The starting design is a helical minibinder of 76 residues that rests its first two helices against a LuxR family transcriptional regulator from Burkholderiaceae. All structures and outcomes described here are computed predictions, not laboratory measurements.

Target sequence: MEADRPPAIDTSFLCAAFGLTRREAALAALLARGDDLRLAARQLNIEIGTARGYLKQVLAKTDTHRQAELVAFLLRGGLQPVGLRSRGSA

Starting binder: SSRDEFMIEMVERALKKKNEEKRERSILNIFKAFMKYYKMPDLEEIKKLREVIKKYNEELADKVISKMIEMVKAAQ

Folding the sequences together gives this model.
């Protein structure tokens, strides 16, 4: 089908599909970009302990058990993080 | 096709939830999210979802598929 390129990961979709809060969805999107948890916490301007709490909730709500599993799951579906359009450039 | 495969995988993971109300709600939330943020799921996609859920629990499949059909009709 024409124009079937998956959209960038939208925190609104993550909130709707998984029942995530806005902060939880924002964390999930950053991790799906390949950021480690410490970097994602910095991007969200939160403490690492708070980010660990958000990650625990995201894993529970998506029925994944580890960060790597979460990221692989989101990327397998063709959902791309905001700002990532193609490999090898940008 | 890849979007319907992802929706099915999301539903398969939701079926692992032990709480019946959370399981049903998660499945319906997934479907609603696809209706809102992607193309409206067609009858073939709904039929695939029925088959996936039916393998787990036929009563659950009947219930959620009936609600999904209602959601599609209401969106028109």
């Amino acid at each position: 089908m024409e124009a079937d390129r998956p959209p960038a990961i939208d925190t609104s979709f993550l909130c709707a599909a998984f029942g995530l809060t806005r902060r939880e969805a924002a964390l999930a999107a950053l991790l799906a970009r390949g950021d480690d948890l410490r970097l994602a916490a910095r991007q969200l301007n939160i403490e690492i302990g708070t980010a660990r709490g958000y990650l625990k909730q995201v894993l529970a709500k998506t029925d994944t058990h580890r960060q790597a599993e979460l990221v692989a799951f989101l990327l397998r579906g063709g959902l791309q993080p905001v700002g990532l359009r193609s490999r090898g450039s940008a | 096709s890849s979007r319907d495969e992802f929706m099915i995988e999301m539903v398969e993971r939701a079926l692992k939830k032990k709480n019946e109300e959370k399981r049903e709600r998660s499945i319906l939330n997934i479907f609603k999210a696809f209706m809102k943020y992607y193309k409206m799921p067609d009858l073939e996609e709904i039929k695939k979802l029925r088959e996936v859920i039916k393998k787990y629990n036929e009563e659950l499949a009947d219930k959620v598929i009936s609600k999904m059909i209602e959601m599609v009709k209401a969106a028109q």

On binder helix 1, F6 and M10 cover a hydrophobic patch formed by target F13, F18, F73, G77 and L79. Beside them, binder E9 forms a salt bridge with target R76, and binder R13 forms one with target E69. Helix 2 gathers binder A33, F34, Y37 and Y38 around target F13. Each round makes replacements in the running best binder and is judged against it.

## Round 1: Two aromatic residues

What happens with F34Y+Y37F in helix 2? The design ranks better and becomes the running best.

Binder Y34 only grazes target F13, where phenylalanine sat firmly, while F37 keeps the old tyrosine's contacts with target S12 and F13. Binder K17 also gains a salt bridge to target D63. A less polar ring may suit position 37, but this round cannot separate the two replacements.

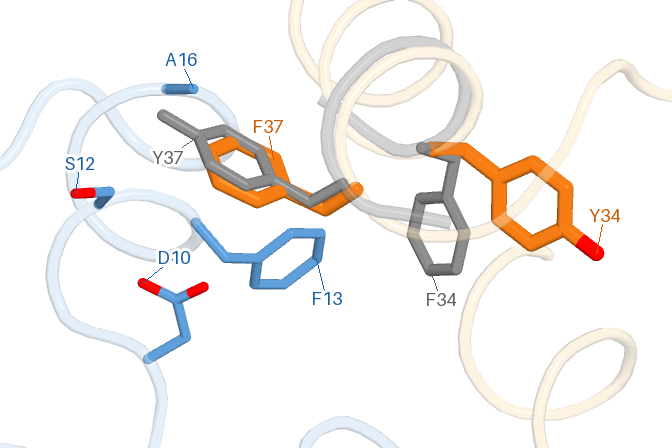
Y37F and F34Y are shown near target D10, S12, F13 and A16, with old side chains gray, new ones orange and target residues blue. Here and below, any dashes link polar atoms that lie close in one sampled model; the text goes by what most predictions agree on, which may be fewer bonds.

## Round 2: Positions 10 and 30

How does M10I+I30S fare? Predicted affinity is far lower, and the pair is dropped.

Binder M10 had reached from helix 1 to target F13, F18 and F73, while I30 on helix 2 brushed target A17. The variant cannot be placed reliably. A shorter, branched residue at 10 and a polar one at 30 could each undermine the hydrophobic face.

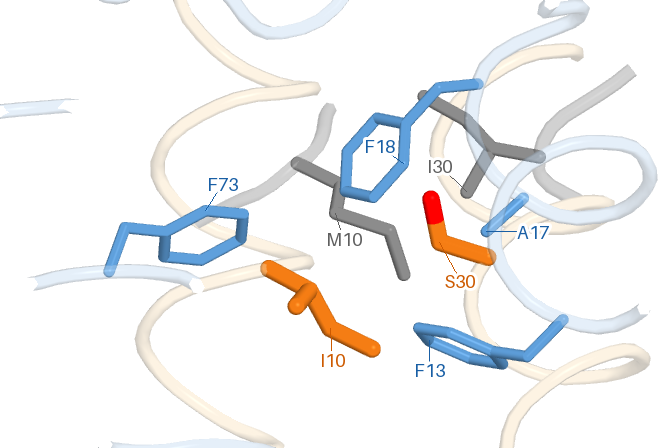
M10I and I30S appear with target F13, A17, F18 and F73.

## Round 3: Position 29

What does N29V do in helix 2? It is computed to be highly unfavorable and is not kept.

Binder N29 made only glancing contact with target A16 and A17, yet with valine the binding arrangement becomes uncertain. Such light contacts do not explain so large a loss.

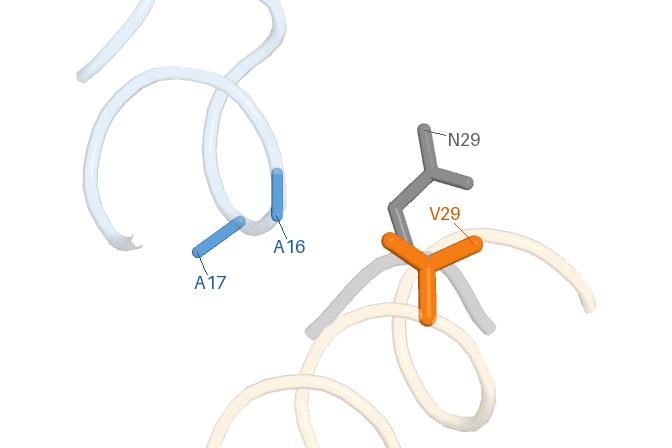
N29V is shown beside target A16 and A17.

## Round 4: Position 38

Where does Y38I leave the design? It ranks far better, and this becomes the running best.

In the preceding design, binder Y38 on helix 2 lay against target F13. Isoleucine retains that contact and adds target I9, a loop residue. A compact aliphatic side chain probably fits this nonpolar corner more closely than a broad ring with a hydroxyl.

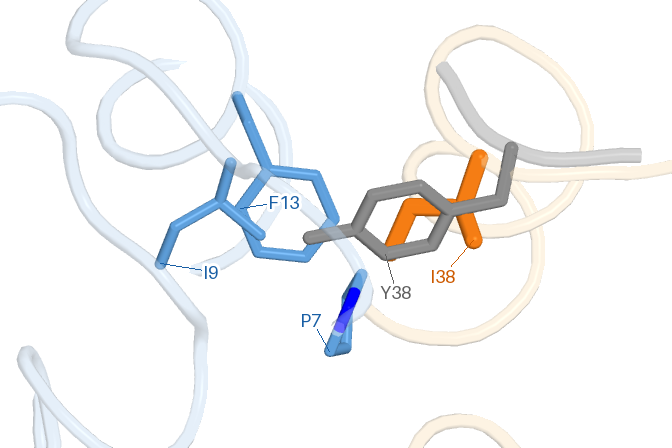
Y38I appears with target P7, I9 and F13, the old binder superimposed on the new pose.

## Round 5: Helix 4

What comes of M68L+V72I? The variant ranks far worse, so neither replacement stays.

Both binder positions lie in helix 4 and lack lasting target contact before and after. Elsewhere, binder R3 loses its contact with target P6. Altered packing within the binder might shift its binding helices, though the contacts offer no direct explanation.

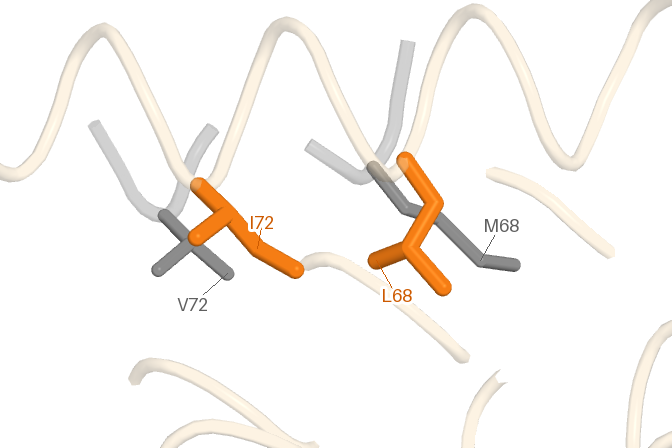
M68L and V72I are shown with no target residue near enough to draw.

## Round 6: Tryptophan at 38

How does I38W compare? Predicted affinity falls sharply, and I38 remains.

Tryptophan meets target I9 and F13 just as isoleucine does, so the partners alone do not explain the difference. With tyrosine also ranking below isoleucine, the likely lesson is that this site accommodates large aromatic rings poorly.

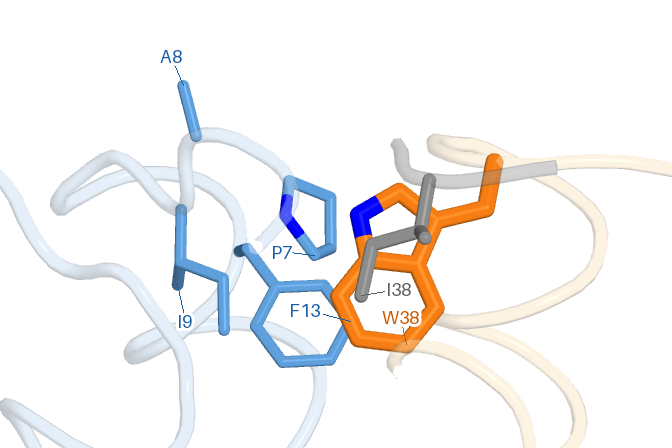
I38W is drawn with target P7, A8, I9 and F13.

## Round 7: Positions 3 and 16

What is the effect of R3K+K16N in helix 1? Predicted affinity is higher, and both replacements enter the running best.

Like the arginine before it, binder K3 lies along target R5, P6 and P7. It gives up a hydrogen bond to the backbone of target A3, but also sheds a close approach to the positive charge of target R5. Reduced repulsion is a plausible benefit. Neither K16 nor N16 consistently touches the target, although a contribution from that replacement cannot be excluded.

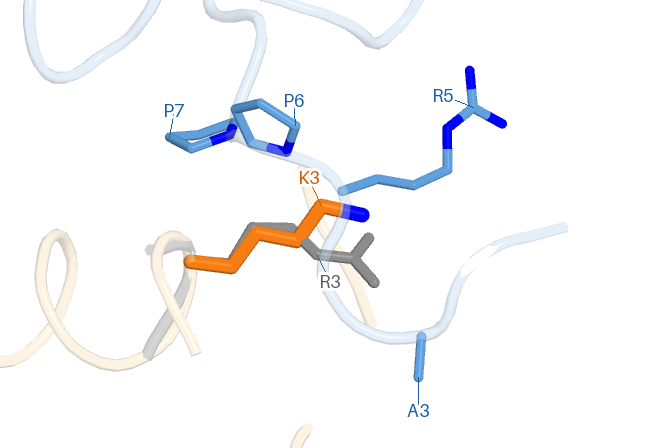
R3K is shown alongside target A3, R5, P6 and P7.

## Round 8: Position 14

What follows from A14I in helix 1? The design ranks much worse and is set aside.

Binder A14 skimmed target D63, whereas isoleucine finds no regular partner. Binder I30 gains contact with target A17, but the salt bridge from binder K17 to target D63 disappears. The added bulk may disturb this polar edge.

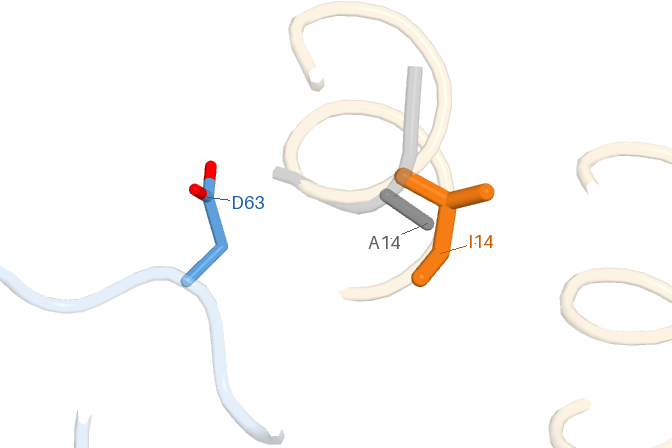
A14I appears next to target D63.

## Round 9: Positions 1 and 33

How does S1A+A33W turn out? The pair is computed to be strongly unfavorable and is discarded.

Binder S1, at the chain's tip, hardly met target D4, while A33 nestled against target F13, A16 and A17. No dependable arrangement emerges for the variant. Tryptophan probably crowds the target helix, though its effect is not isolated.

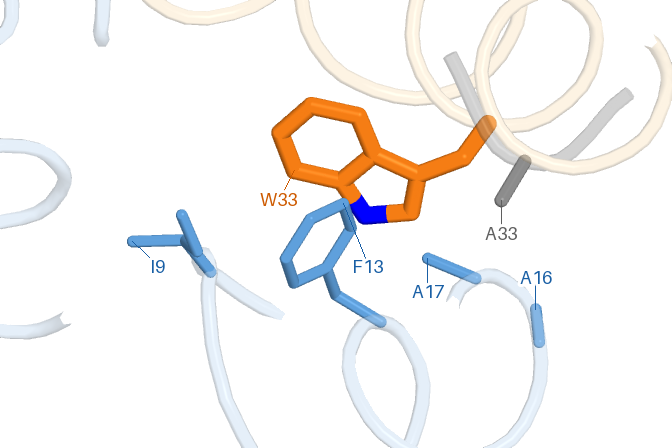
A33W is drawn with target I9, F13, A16 and A17.

## Round 10: Positions 33 and 37

And A33G+F37Y, both in helix 2? Predicted affinity is much lower, leaving the running best unchanged.

Without alanine's methyl group, binder G33 only brushes target F13, A16 and A17, and glycine also tends to loosen helices. Binder Y37 keeps target S12 and F13 as partners and adds A16. Binder S2 trades a hydrogen bond to target D4 for one to the backbone of target R5. Either replacement could account for the loss.

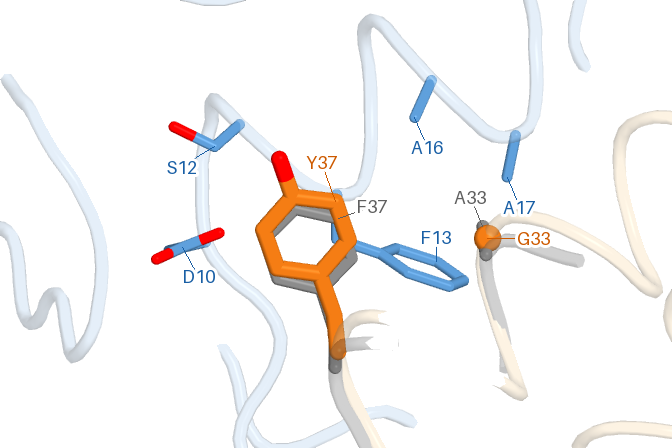
F37Y and A33G appear with target D10, S12, F13, A16 and A17.

## Round 11: Position 68

What does M68L do alone? It ranks far worse, and methionine stays.

Neither side chain holds on to the target. Binder R13 and N16 gain contacts with target D63, while the binder's N-terminal contacts are lost: S2 no longer hydrogen bonds to target D4, and K3 leaves target P6. The effect seems indirect, perhaps because branched leucine fits the binder's own fold differently.

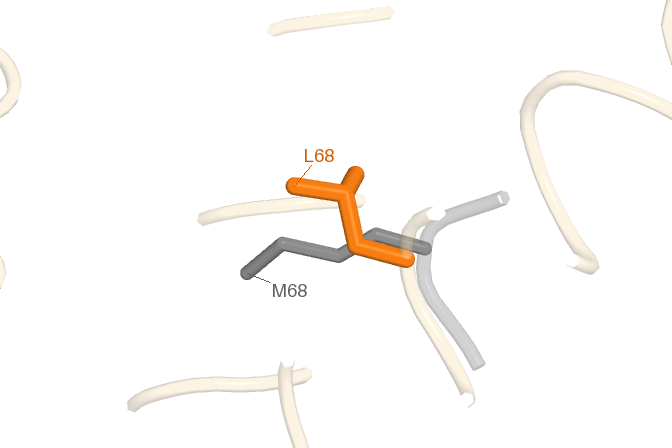
M68L is shown without target residues, none being close enough.

## Round 12: Positions 7 and 30

Which way does M7L+I30V move the design? Predicted affinity is lower, and the pair is not adopted.

Binder position 7, in helix 1, has no persistent target partner with either residue. Binder I30 rested on target F18, but the shorter valine only skims target A17 and F18. The N-terminal contacts with target D4 and P6 again give way as contacts with target D63 grow.

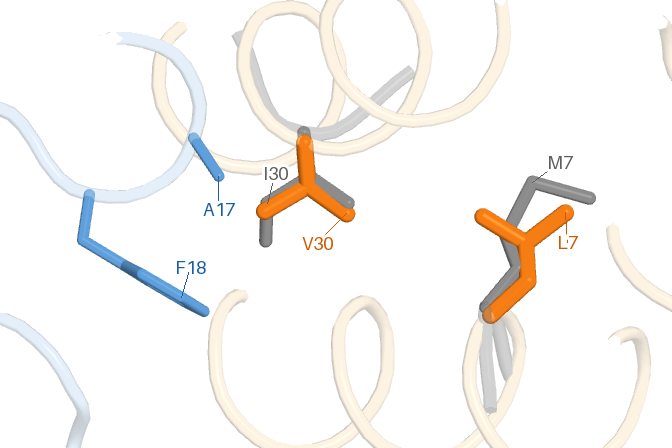
I30V and M7L are drawn with target A17 and F18.

## Round 13: Position 13

What results from R13Y in binder helix 1? It is computed to be very unfavorable, so arginine is retained.

Binder R13 had paired with target E69, hydrogen bonded to the backbone of target D63, and lain against target T64 and F73. The tyrosine variant has no trustworthy placement. Arginine's charge and reach probably matter here, despite the like charge of target R76 nearby.

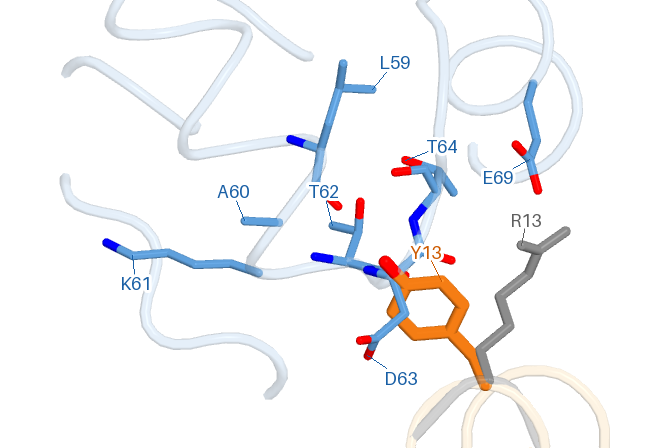
R13Y, with the variant overlaid on the earlier design's pose, is shown with target L59, A60, K61, T62, D63, T64 and E69.

## Round 14: Positions 1 and 17

How is S1E+K17L ranked? It ranks far worse and goes no further.

Binder K17, in a loop, formed a salt bridge with target D63, which uncharged leucine scarcely touches. Binder E1 lacks serine's faint contact with target D4, and the neighboring contacts with target D4 and P6 vanish. The missing charge pair and repulsion between binder E1 and target D4 are both possible causes.

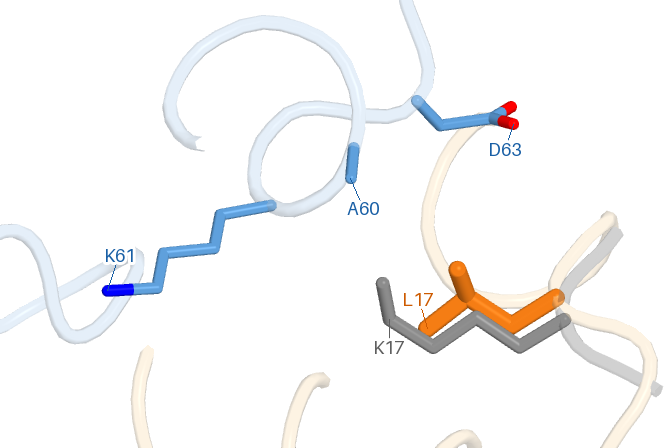
K17L appears with target A60, K61 and D63.

## Round 15: Tyrosine at 10

What about M10Y? Predicted affinity drops steeply, and M10 is kept.

Tyrosine preserves methionine's contacts with target F13, F18 and F73, adds target G77, and hydrogen bonds to the backbone of target L74. Binder E9 and F37 gain contacts too, but the N-terminal links to target D4 and P6 are lost. A rigid ring may force the binder to sit differently, where flexible methionine can adapt to the patch.

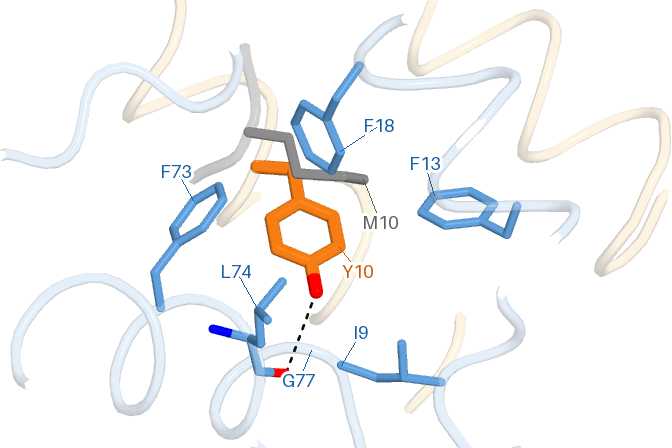
M10Y is shown among target I9, F13, F18, F73, L74 and G77.

## Round 16: Positions 6 and 9

How does the design respond to F6Y+E9S in helix 1? It ranks much worse, and both replacements are rejected.

Binder Y6 gains a hydrogen bond to the backbone of target F73 but loses phenylalanine's contacts with target P7 and F13. Binder S9 lacks glutamate's salt bridge to target R76 and hardly reaches target F73. Binder S2 also releases target D4. Lost hydrophobic coverage and lost charge pairing may both contribute.

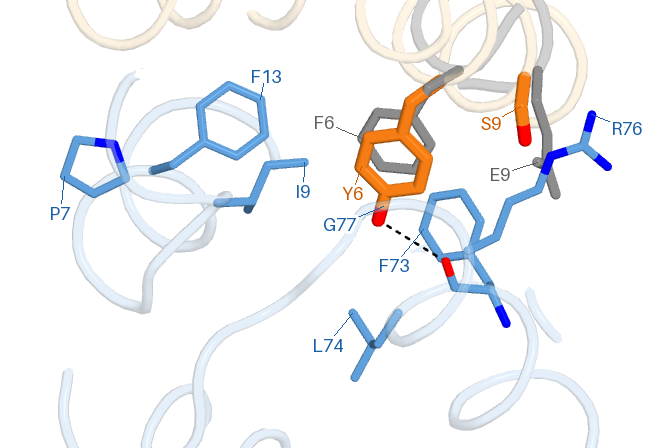
F6Y and E9S appear with target P7, I9, F13, F73, L74, R76 and G77.

## Round 17: Position 30

What does I30V do by itself? It is computed to be highly unfavorable, so I30 stays.

Firm contact with target F18 again fades to a light touch on target A17 and F18, and the N-terminal contacts with target D4 and P6 go. Valine is probably too short to fill the space. The milder loss in round 12 suggests that M7L partly compensates, in a way the contacts do not reveal.

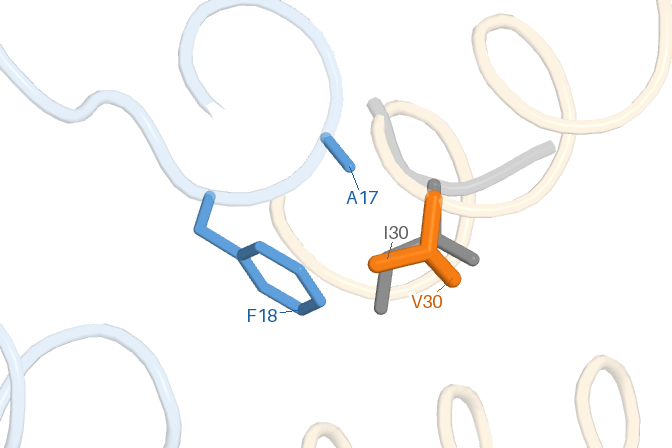
I30V is shown beside target A17 and F18.

## Round 18: Positions 23 and 37

Where does R23Q+F37Y in helix 2 land? Predicted affinity is far lower, and the running best stands.

Binder position 23 has no sustained target contact in either form, and both rings at 37 meet target S12 and F13. Binder R13 gains contact with target D63, while binder S2 loses target D4 and binder F6 loses target P7. A preference for phenylalanine fits rounds 1 and 10 as well, but position 37 never changes alone.

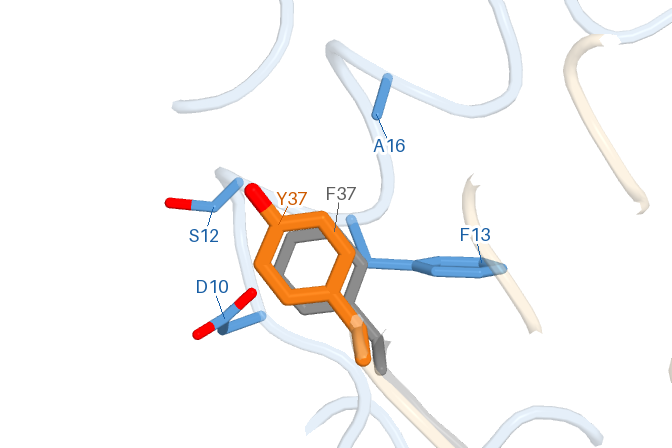
F37Y is drawn with target D10, S12, F13 and A16.

## The resulting design

The best design overall comes from round 7 and carries R3K+K16N+F34Y+Y37F+Y38I. It ranks far better than the start, and its interface is predicted with confidence.

Final binder: SSKDEFMIEMVERALNKKNEEKRERSILNIFKAYMKFIKMPDLEEIKKLREVIKKYNEELADKVISKMIEMVKAAQ

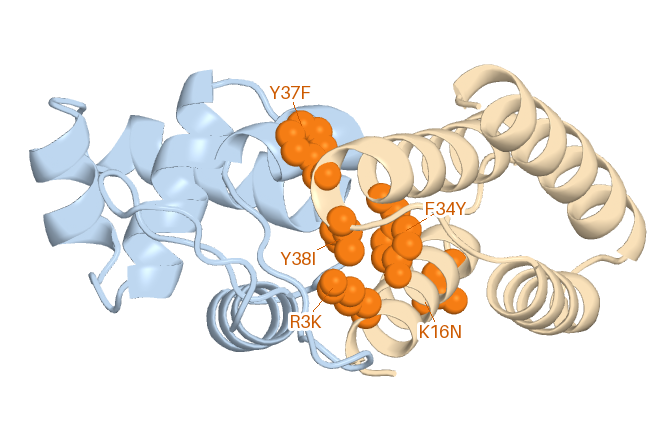
The whole final complex is shown with the target pale blue, the binder pale orange and side chains that differ from the start as orange spheres.

What does this target want from a binder? The predictions favor a closely fitted hydrophobic face over target I9, F13, F18 and F73. The clearest evidence, from single replacements, supports flexible methionine at binder position 10, isoleucine at 30 to reach target F18, and isoleucine at 38 against target I9 and F13. Paired replacements suggest, less certainly, phenylalanine at binder positions 6 and 37 and a small alanine at 33.

Around that face, the favored design matches charges: binder E9 with target R76, binder R13 with target E69, and binder K17 with target D63. Binder S2 and K3 hold the target's N-terminal loop through hydrogen bonds and packing, contacts that many lower-ranked variants lose in part.

The predictions argue against large rings at binder positions 10, 13 and 38, and probably 33, as well as isoleucine at 14 and valine at 29 or 30. They also favor leaving M68 in place, although it has no lasting contact with the target. Extra contacts alone are a poor guide, since a replacement can add them locally while the design as a whole ranks far worse.